Q: The target is a DUF1795 domain-containing protein from Pragia fontium, with this sequence: MVDYIINEGQFTLPNNIIDRTINNFIFQDTNNNQLNFTVSRDTMQINEELNSFLDKQIKLLQNAIAQYQVLEQKDVTIGADIKAIALYSTWKDSQRNQNIYQRQAVFAVNNQQQLLVFGLTSLQPFDEATDKLWQQWLTSYQPAR

The starting design is a 63-residue minibinder: MKVIVENARGTGPITFPFKDDDPRAISGFTLNSLLSTYTMSVLNDDDDDDDDLRPIRIRFVDD

This is the structural model for those sequences.
């Protein structure tokens, strides 16, 4: 049994639970600036590198999502000194004929096999204000303890 | 298999093809992108007063 903590409290779970939690936050201001902040979790295979993990995910998305395109991929820093890979991508929601823009950052935590993925999604290309929110968010991360 | 992202009523679903038959093969990275697609589509839809953020459901369907 392991303790699991959320903002509202805690509970216990059996050992060997696979945690598929995704945190989904919605920012909506009075000026129609709508942003979606997400945090997801993954586990890499033993000896898998971050770029290999990411390349596999990009290929899967290219096959699953209409007009999925990587606009930029680069190394960035999360928090004080955590090395991450950031993507800037775009795709089309064909059901609503809507372009979607996303920045994602993938980085290892704990024992290098556990990953966090930060995502920020917009219906517009990222402008300076949105990129500032993205950078502030990445800088704000502090590992547990 | 297909991955379907929808509200709890099953209205306005978005369907994504996925080759693998094992739902555990879908990464959090990928689910993040699918969920974001649905979330932003719902937020941008202003055609009714039911446009609240109902609980989101992700279904995995064979074939």
């Amino acid at each position: 049994m392991v303790d699991y903590i959320i903002n509202e409290g805690q509970f216990t779970l059996p050992n060997n639970i696979i945690d598929r939690t995704i945190n989904n936050f919605i920012f909506q201001d009075t000026n129609n600036n709508q942003l979606n902040f997400t945090v997801s979790r993954d586990t890499m295979q033993i000896n898998e590198e971050l770029n290999s993990f990411l390349d596999k995910q990009i290929k899967l998305l290219q096959n699953a999502i209409a007009q999925y395109q990587v606009l930029e991929q680069k190394d960035v820093t999360i928090g004080a000194d955590i090395k991450a890979i950031a993507l800037y991508s775009t795709w089309k929601d064909s059901q609503r004929n809507q372009n979607i823009y996303q920045r994602q950052a993938v980085f290892a935590v704990n024992n290098q096999q556990q990953l966090l993925v930060f995502g920020l999604t917009s219906l517009q290309p990222f402008d300076e204000a949105t990129d500032k929110l993205w950078q502030q968010w990445l800088t704000s991360y502090q590992p547990a303890r | 298999m297909k991955v379907i992202v929808e509200n709890a009523r099953g209205t306005g679903p978005i369907t994504f093809p996925f080759k693998d038959d094992d739902p555990r093969a879908i990464s959090g990275f990928t689910l993040n992108s699918l969920l974001s697609t649905y979330t932003m589509s719902v937020l941008n839809d202003d055609d009714d007063d039911d446009d609240d953020l109902r609980p989101i459901r992700i279904r995995f369907v064979d074939d």

Where do they meet?

A: The binder's first helix lies across the target's strands, which supply polar residues such as Asn36, Ser40, Gln102 and Thr121. A helical part of the target borders the site with Phe53, Leu54 and Leu61, and its loops add Arg20, Gln95 and Arg96. All structures and binding outcomes here are model predictions, not measurements.

Q: Each mutant is compared with the reference, the best design so far. What does Ser36Leu do in the binder's helix?

A: It is predicted to impair binding. Serine hydrogen-bonds to the target's Asn36, Gln102 and Thr121. Leucine is bulkier and has no hydroxyl, so it probably suits this polar spot poorly, although the mutant cannot be placed reliably enough to describe its contacts.

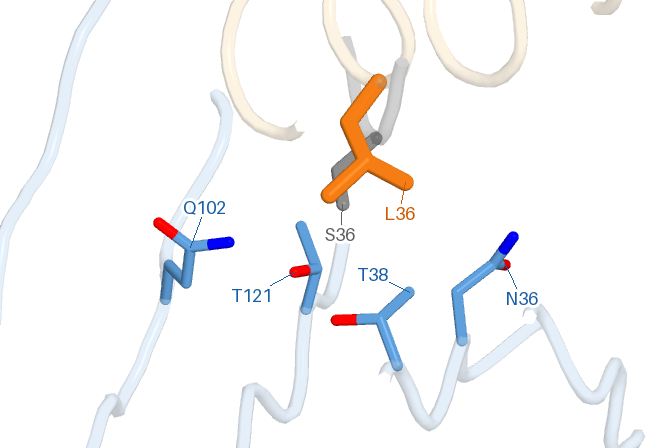
Ser36Leu, with the old side chain gray, the new one orange, and the target's Asn36, Thr38, Gln102 and Thr121 blue. Throughout, dashed lines are the polar contacts of just the one model drawn; the text goes by what most predictions agree on, which may be fewer bonds.

Q: And Gly28Asp, at the start of that helix?

A: A predicted loss, with the binding geometry again uncertain. Glycine's backbone hydrogen-bonds to the target's Ser40 and Asp42. Aspartate may crowd that close approach and put like charges together.

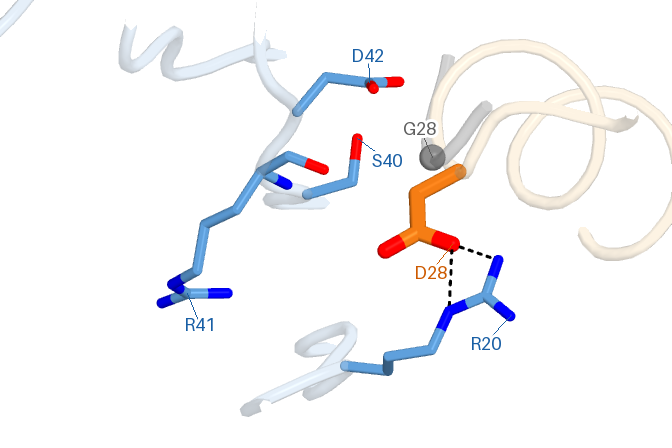
Gly28Asp with the target's Arg20, Ser40, Arg41 and Asp42.

Q: What about Asn44Gln, at the helix's far end?

A: Predicted binding is essentially unchanged. The longer amide keeps touching the target's Leu123 but trades a hydrogen bond to Gln98 for packing against Arg96. The binder's Ser41 also loses its contacts with the target's Asp93 and Arg96. The reference stays.

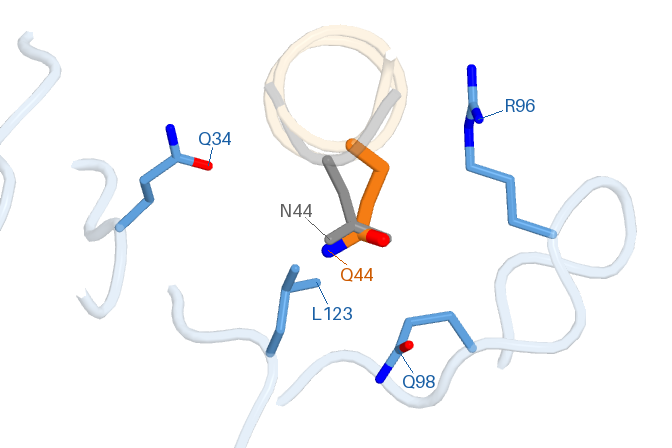
Asn44Gln with the target's Gln34, Arg96, Gln98 and Leu123.

Q: How does Pro13Lys fare, in the binder's second strand?

A: It is predicted to improve binding and becomes the reference. The contacts do not show why: both residues make a backbone hydrogen bond to the target's Gln95, and the binder's Ser41 stops packing against the target's Arg96.

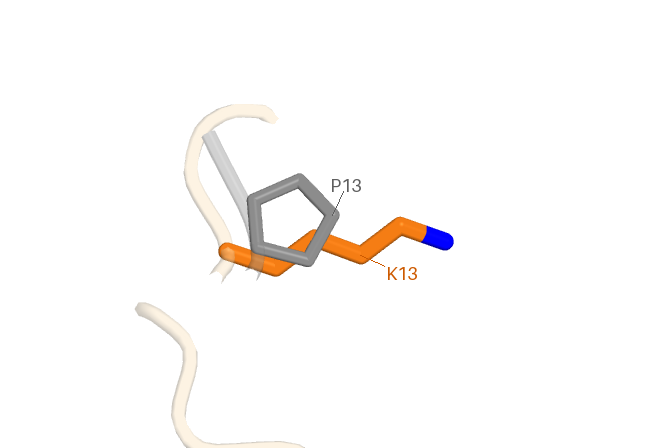
Pro13Lys, with no target residue near enough to be drawn.

Q: What happens with Ser33Thr, in the middle of the helix?

A: This is a predicted gain, and it is carried forward. Threonine preserves serine's hydrogen bonds to the target's Gln102 and Gln104 and its packing against Leu61, while also reaching Trp91. The added methyl group plausibly fills nonpolar space without sacrificing the hydroxyl.

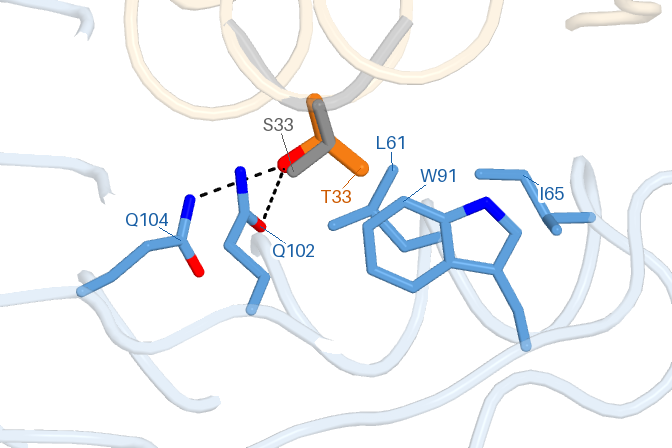
Ser33Thr with the target's Leu61, Ile65, Trp91, Gln102 and Gln104.

Q: And Ile26Glu, in the loop before the helix?

A: The substitution is predicted to impair binding. Either residue bonds to the target's Arg20 through its backbone, and glutamate forms no salt bridge with it. Some contacts appear elsewhere, but the binder's Ser36 loses its hydrogen bonds to the target's Asn36 and Thr121, which may account for the cost.

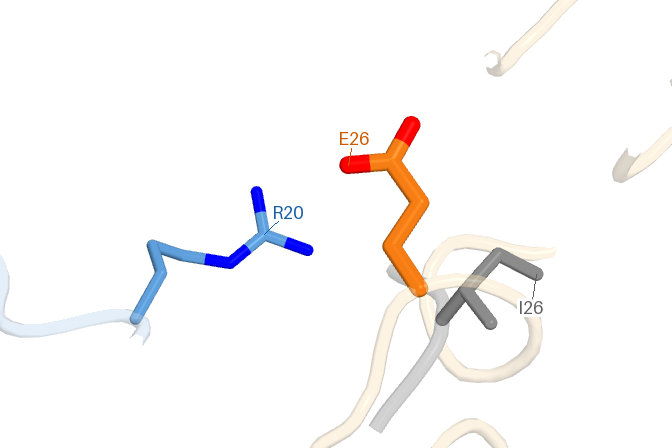
Ile26Glu with the target's Arg20.

Q: What does Leu31Ile do in the helix?

A: It brings a large predicted loss. Leucine only grazes the target's Arg20 and Ile22, whereas isoleucine packs against Ile22. Meanwhile, the binder's Leu35 loses contact with that same residue, and its Met40 with the target's Gln34. Branching next to the backbone may disturb how the helix sits, but the contacts hardly explain so large an effect.

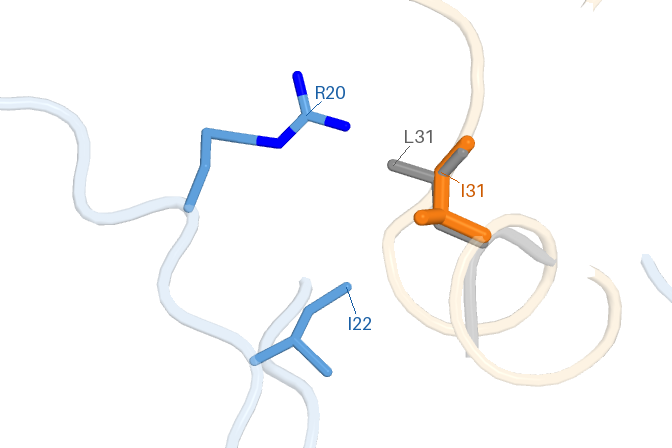
Leu31Ile with the target's Arg20 and Ile22.

Q: And Met40Leu, further along?

A: It is predicted to impair binding greatly. Both side chains touch the target's Gln34, Asn36, Thr121, Ser122 and Leu123. Elsewhere, alongside some new contacts, the binder's Thr33 loses its hydrogen bond to the target's Gln104, and its Phe29 no longer touches the target's Phe53. Perhaps slender, flexible methionine fits where branched leucine shifts the helix.

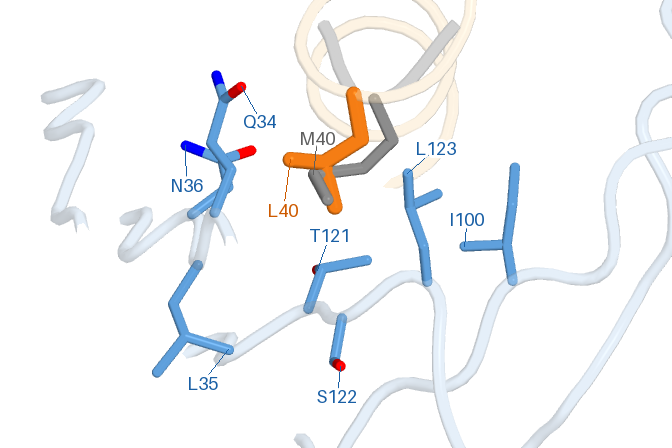
Met40Leu with the target's Gln34, Asn36, Thr121, Ser122 and Leu123.

Q: What about Phe29Leu, near the helix's start?

A: There is no appreciable predicted change, so phenylalanine stays. Leucine gives up the target's Leu54, Leu61 and Val106, but retains packing with Phe53, Gln57, Gln104 and Val117 and the backbone hydrogen bond to Asp42. A smaller hydrophobic residue apparently suffices in this pocket.

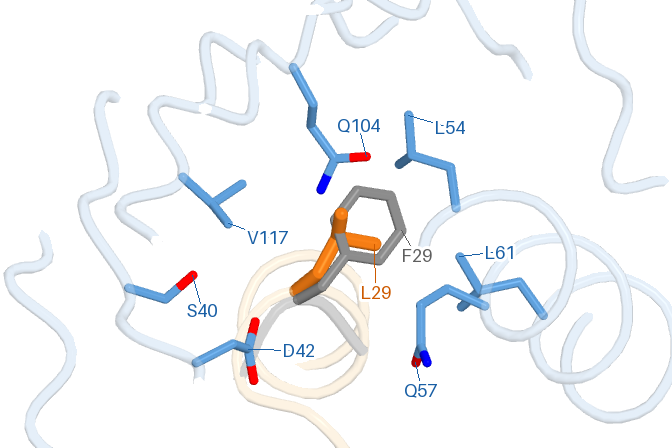
Phe29Leu with the target's Asp42, Leu54, Gln57, Leu61, Gln104 and Val117.

Q: How does Thr37His fare, one turn beyond the binder's Thr33?

A: It is predicted to improve binding, making it the reference. Threonine offers a hydrogen bond to the target's Trp91. Histidine keeps that bond and packs against Trp91, Asp93 and Ile100. Its polar ring seems well suited to a patch that mixes aromatic, charged and aliphatic groups.

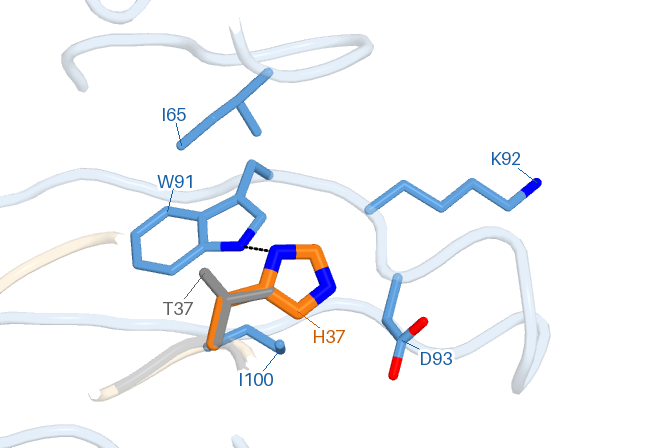
Thr37His with the target's Ile65, Trp91, Asp93 and Ile100.

Q: What comes of Leu35Val/Asp50Leu, in the helix and the following loop?

A: Together they give a predicted gain, and both are kept. Leucine at 35 packs against the target's Ile22 and Asn24, which the shorter valine merely brushes. Neither residue at 50 touches the target consistently. The binder's Lys13 regains a backbone hydrogen bond to the target's Gln95, but the cause of the gain is unclear, and neither substitution can be credited alone.

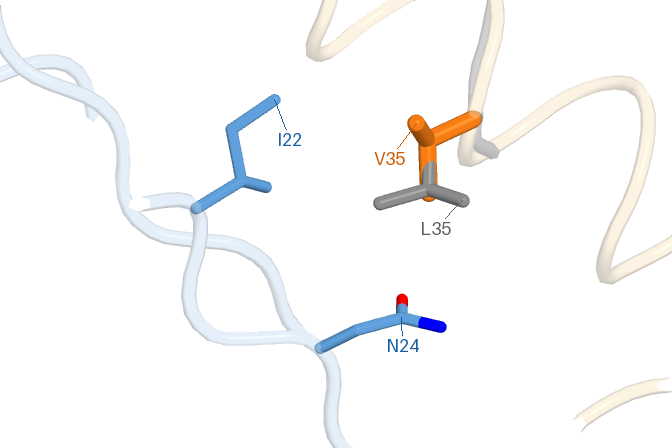
Leu35Val with the target's Ile22 and Asn24.

Q: And Leu43Tyr/Asn44Ala, at the end of the helix?

A: The pair is predicted to impair binding. Tyrosine keeps leucine's packing with the target's Ile26 and Gln34, reaches Gln28, and hydrogen-bonds to the backbone of Phe27 and Leu35. Alanine, like asparagine, touches the target's Leu123. However, the binder's Lys13, Met40 and Ser41 lose contacts with the target's Gln95, Gln34 and Asp93, respectively. Those losses may outweigh the additions, though the substitutions' effects cannot be separated.

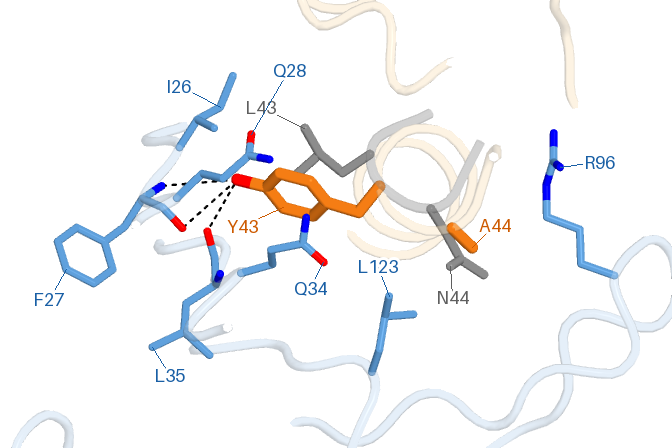
Leu43Tyr/Asn44Ala with the target's Ile26, Phe27, Gln28, Gln34, Leu35 and Leu123.

Q: What does Ser36Gly do?

A: The predicted loss is large. Serine's hydrogen bonds to the target's Asn36, Gln102 and Thr121 disappear, leaving only glancing contact. Glycine also tends to destabilize helices. Since leucine fares poorly too, the position appears to need both small size and a hydrogen-bonding side chain.

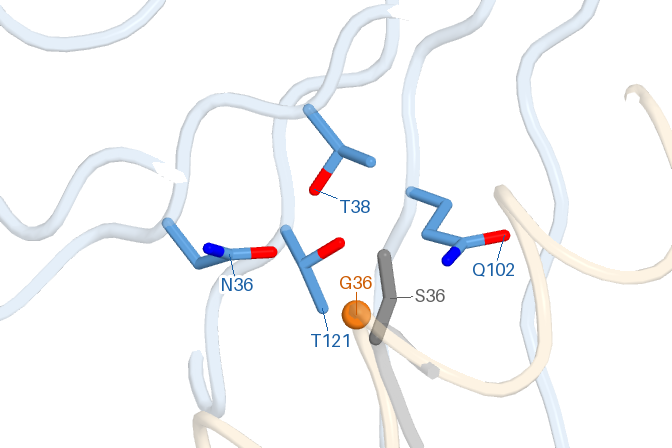
Ser36Gly with the target's Asn36, Thr38, Gln102 and Thr121.

Q: What about Ile14Asn/Asn44Ala, in the second strand and the helix?

A: Predicted binding stays about level, and neither is kept. Both residues at 14 barely reach the target's Gln95, and both at 44 touch its Leu123. The binder's Lys13 and Ser41 lose hydrogen bonds to the target's Gln95, Asp93 and Arg96, with little apparent net cost.

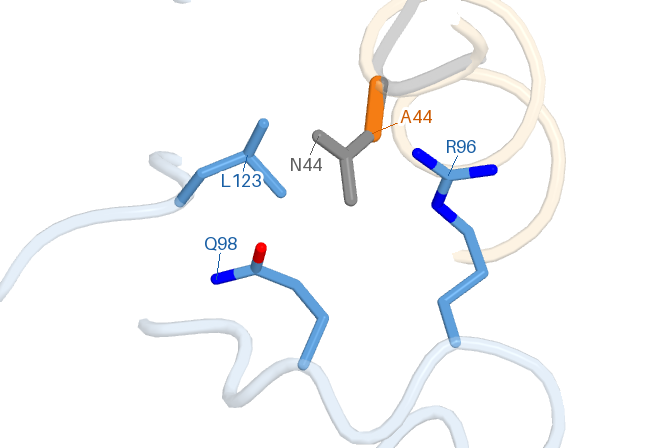
Asn44Ala with the target's Arg96, Gln98 and Leu123.

Q: And Ile14Asn by itself?

A: Alone, it is predicted to impair binding. Asparagine hydrogen-bonds to the target's Gln95, which isoleucine only skims. But the binder's Lys13 loses its own bond there, and its His37 loses packing with the target's Ile100. Asparagine generally suits strands less well, which could contribute. Alanine at 44 may offset the cost in the paired mutant, though the contacts do not make clear how.

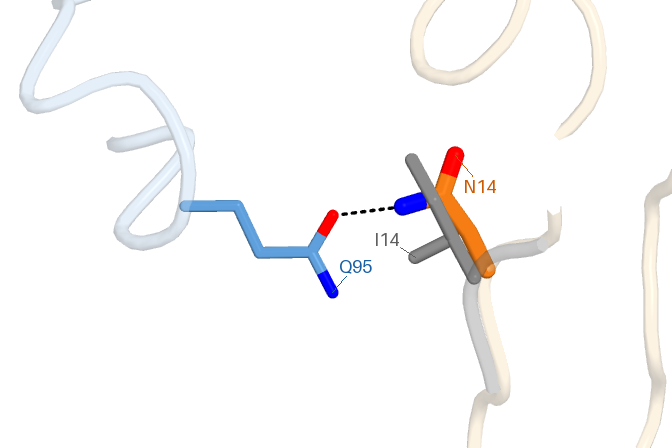
Ile14Asn with the target's Gln95.

Q: How does Pro17Asp/Ser36Gly fare, also spanning strand and helix?

A: It is predicted to impair binding severely. Aspartate largely loses proline's packing against the target's Ala64, and glycine again forfeits the hydrogen bonds to Asn36, Gln102 and Thr121. Ser36Gly alone gives a large predicted loss, so it could explain this result, leaving aspartate's effect unknown.

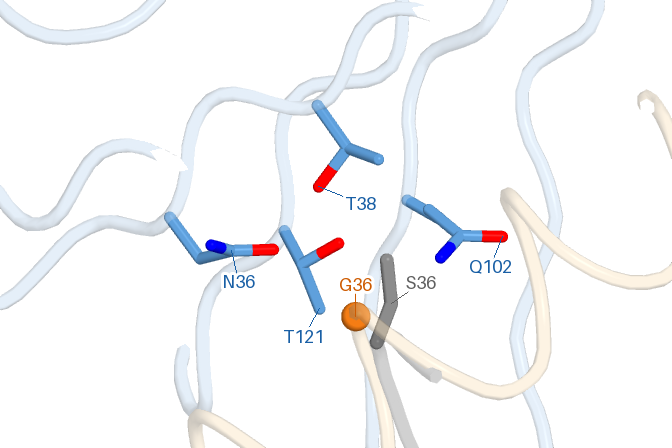
Ser36Gly with the target's Asn36, Thr38, Gln102 and Thr121.

Q: Which design is best overall?

A: The one carrying Pro13Lys/Ser33Thr/Leu35Val/Thr37His/Asp50Leu. It shows a large predicted gain over the start, with a confidently modelled interface. Its sequence is: MKVIVENARGTGKITFPFKDDDPRAISGFTLNTLVSHYTMSVLNDDDDDLDDLRPIRIRFVDD

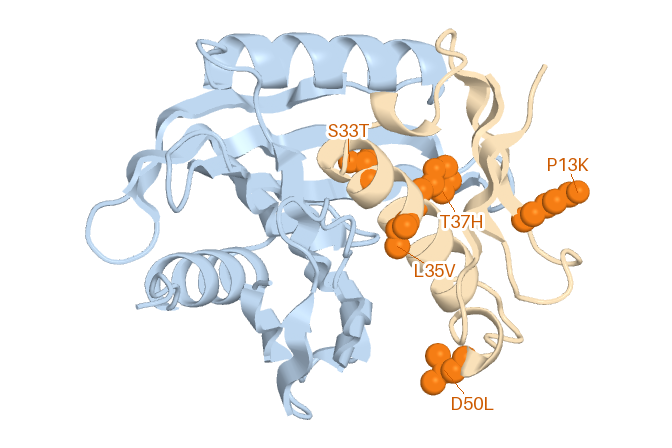
The final complex, with the target pale blue, the binder pale orange, and side chains that differ from the start as orange spheres.

Q: What does this target want from a binder?

A: The predictions favor a closely fitted helix with polar groups facing the target's strands. On the binder, that means glycine at 28 for a close backbone approach, serine at 36 for hydrogen bonding, and flexible methionine at 40. Position 29 takes a hydrophobic residue, either phenylalanine or leucine. Threonine at 33 and histidine at 37 keep hydrogen bonds while adding packing around the target's Trp91. Lysine at 13 and the pairing of valine at 35 with leucine at 50 are also favored, for unclear reasons, while 44 tolerates glutamine.

The predictions argue against leucine or glycine at 36, acidic residues at 26 or 28, isoleucine at 31, leucine at 40, and Ile14Asn alone. They also disfavor Leu43Tyr/Asn44Ala, suggesting that new contacts help only when the rest of the interface stays well seated.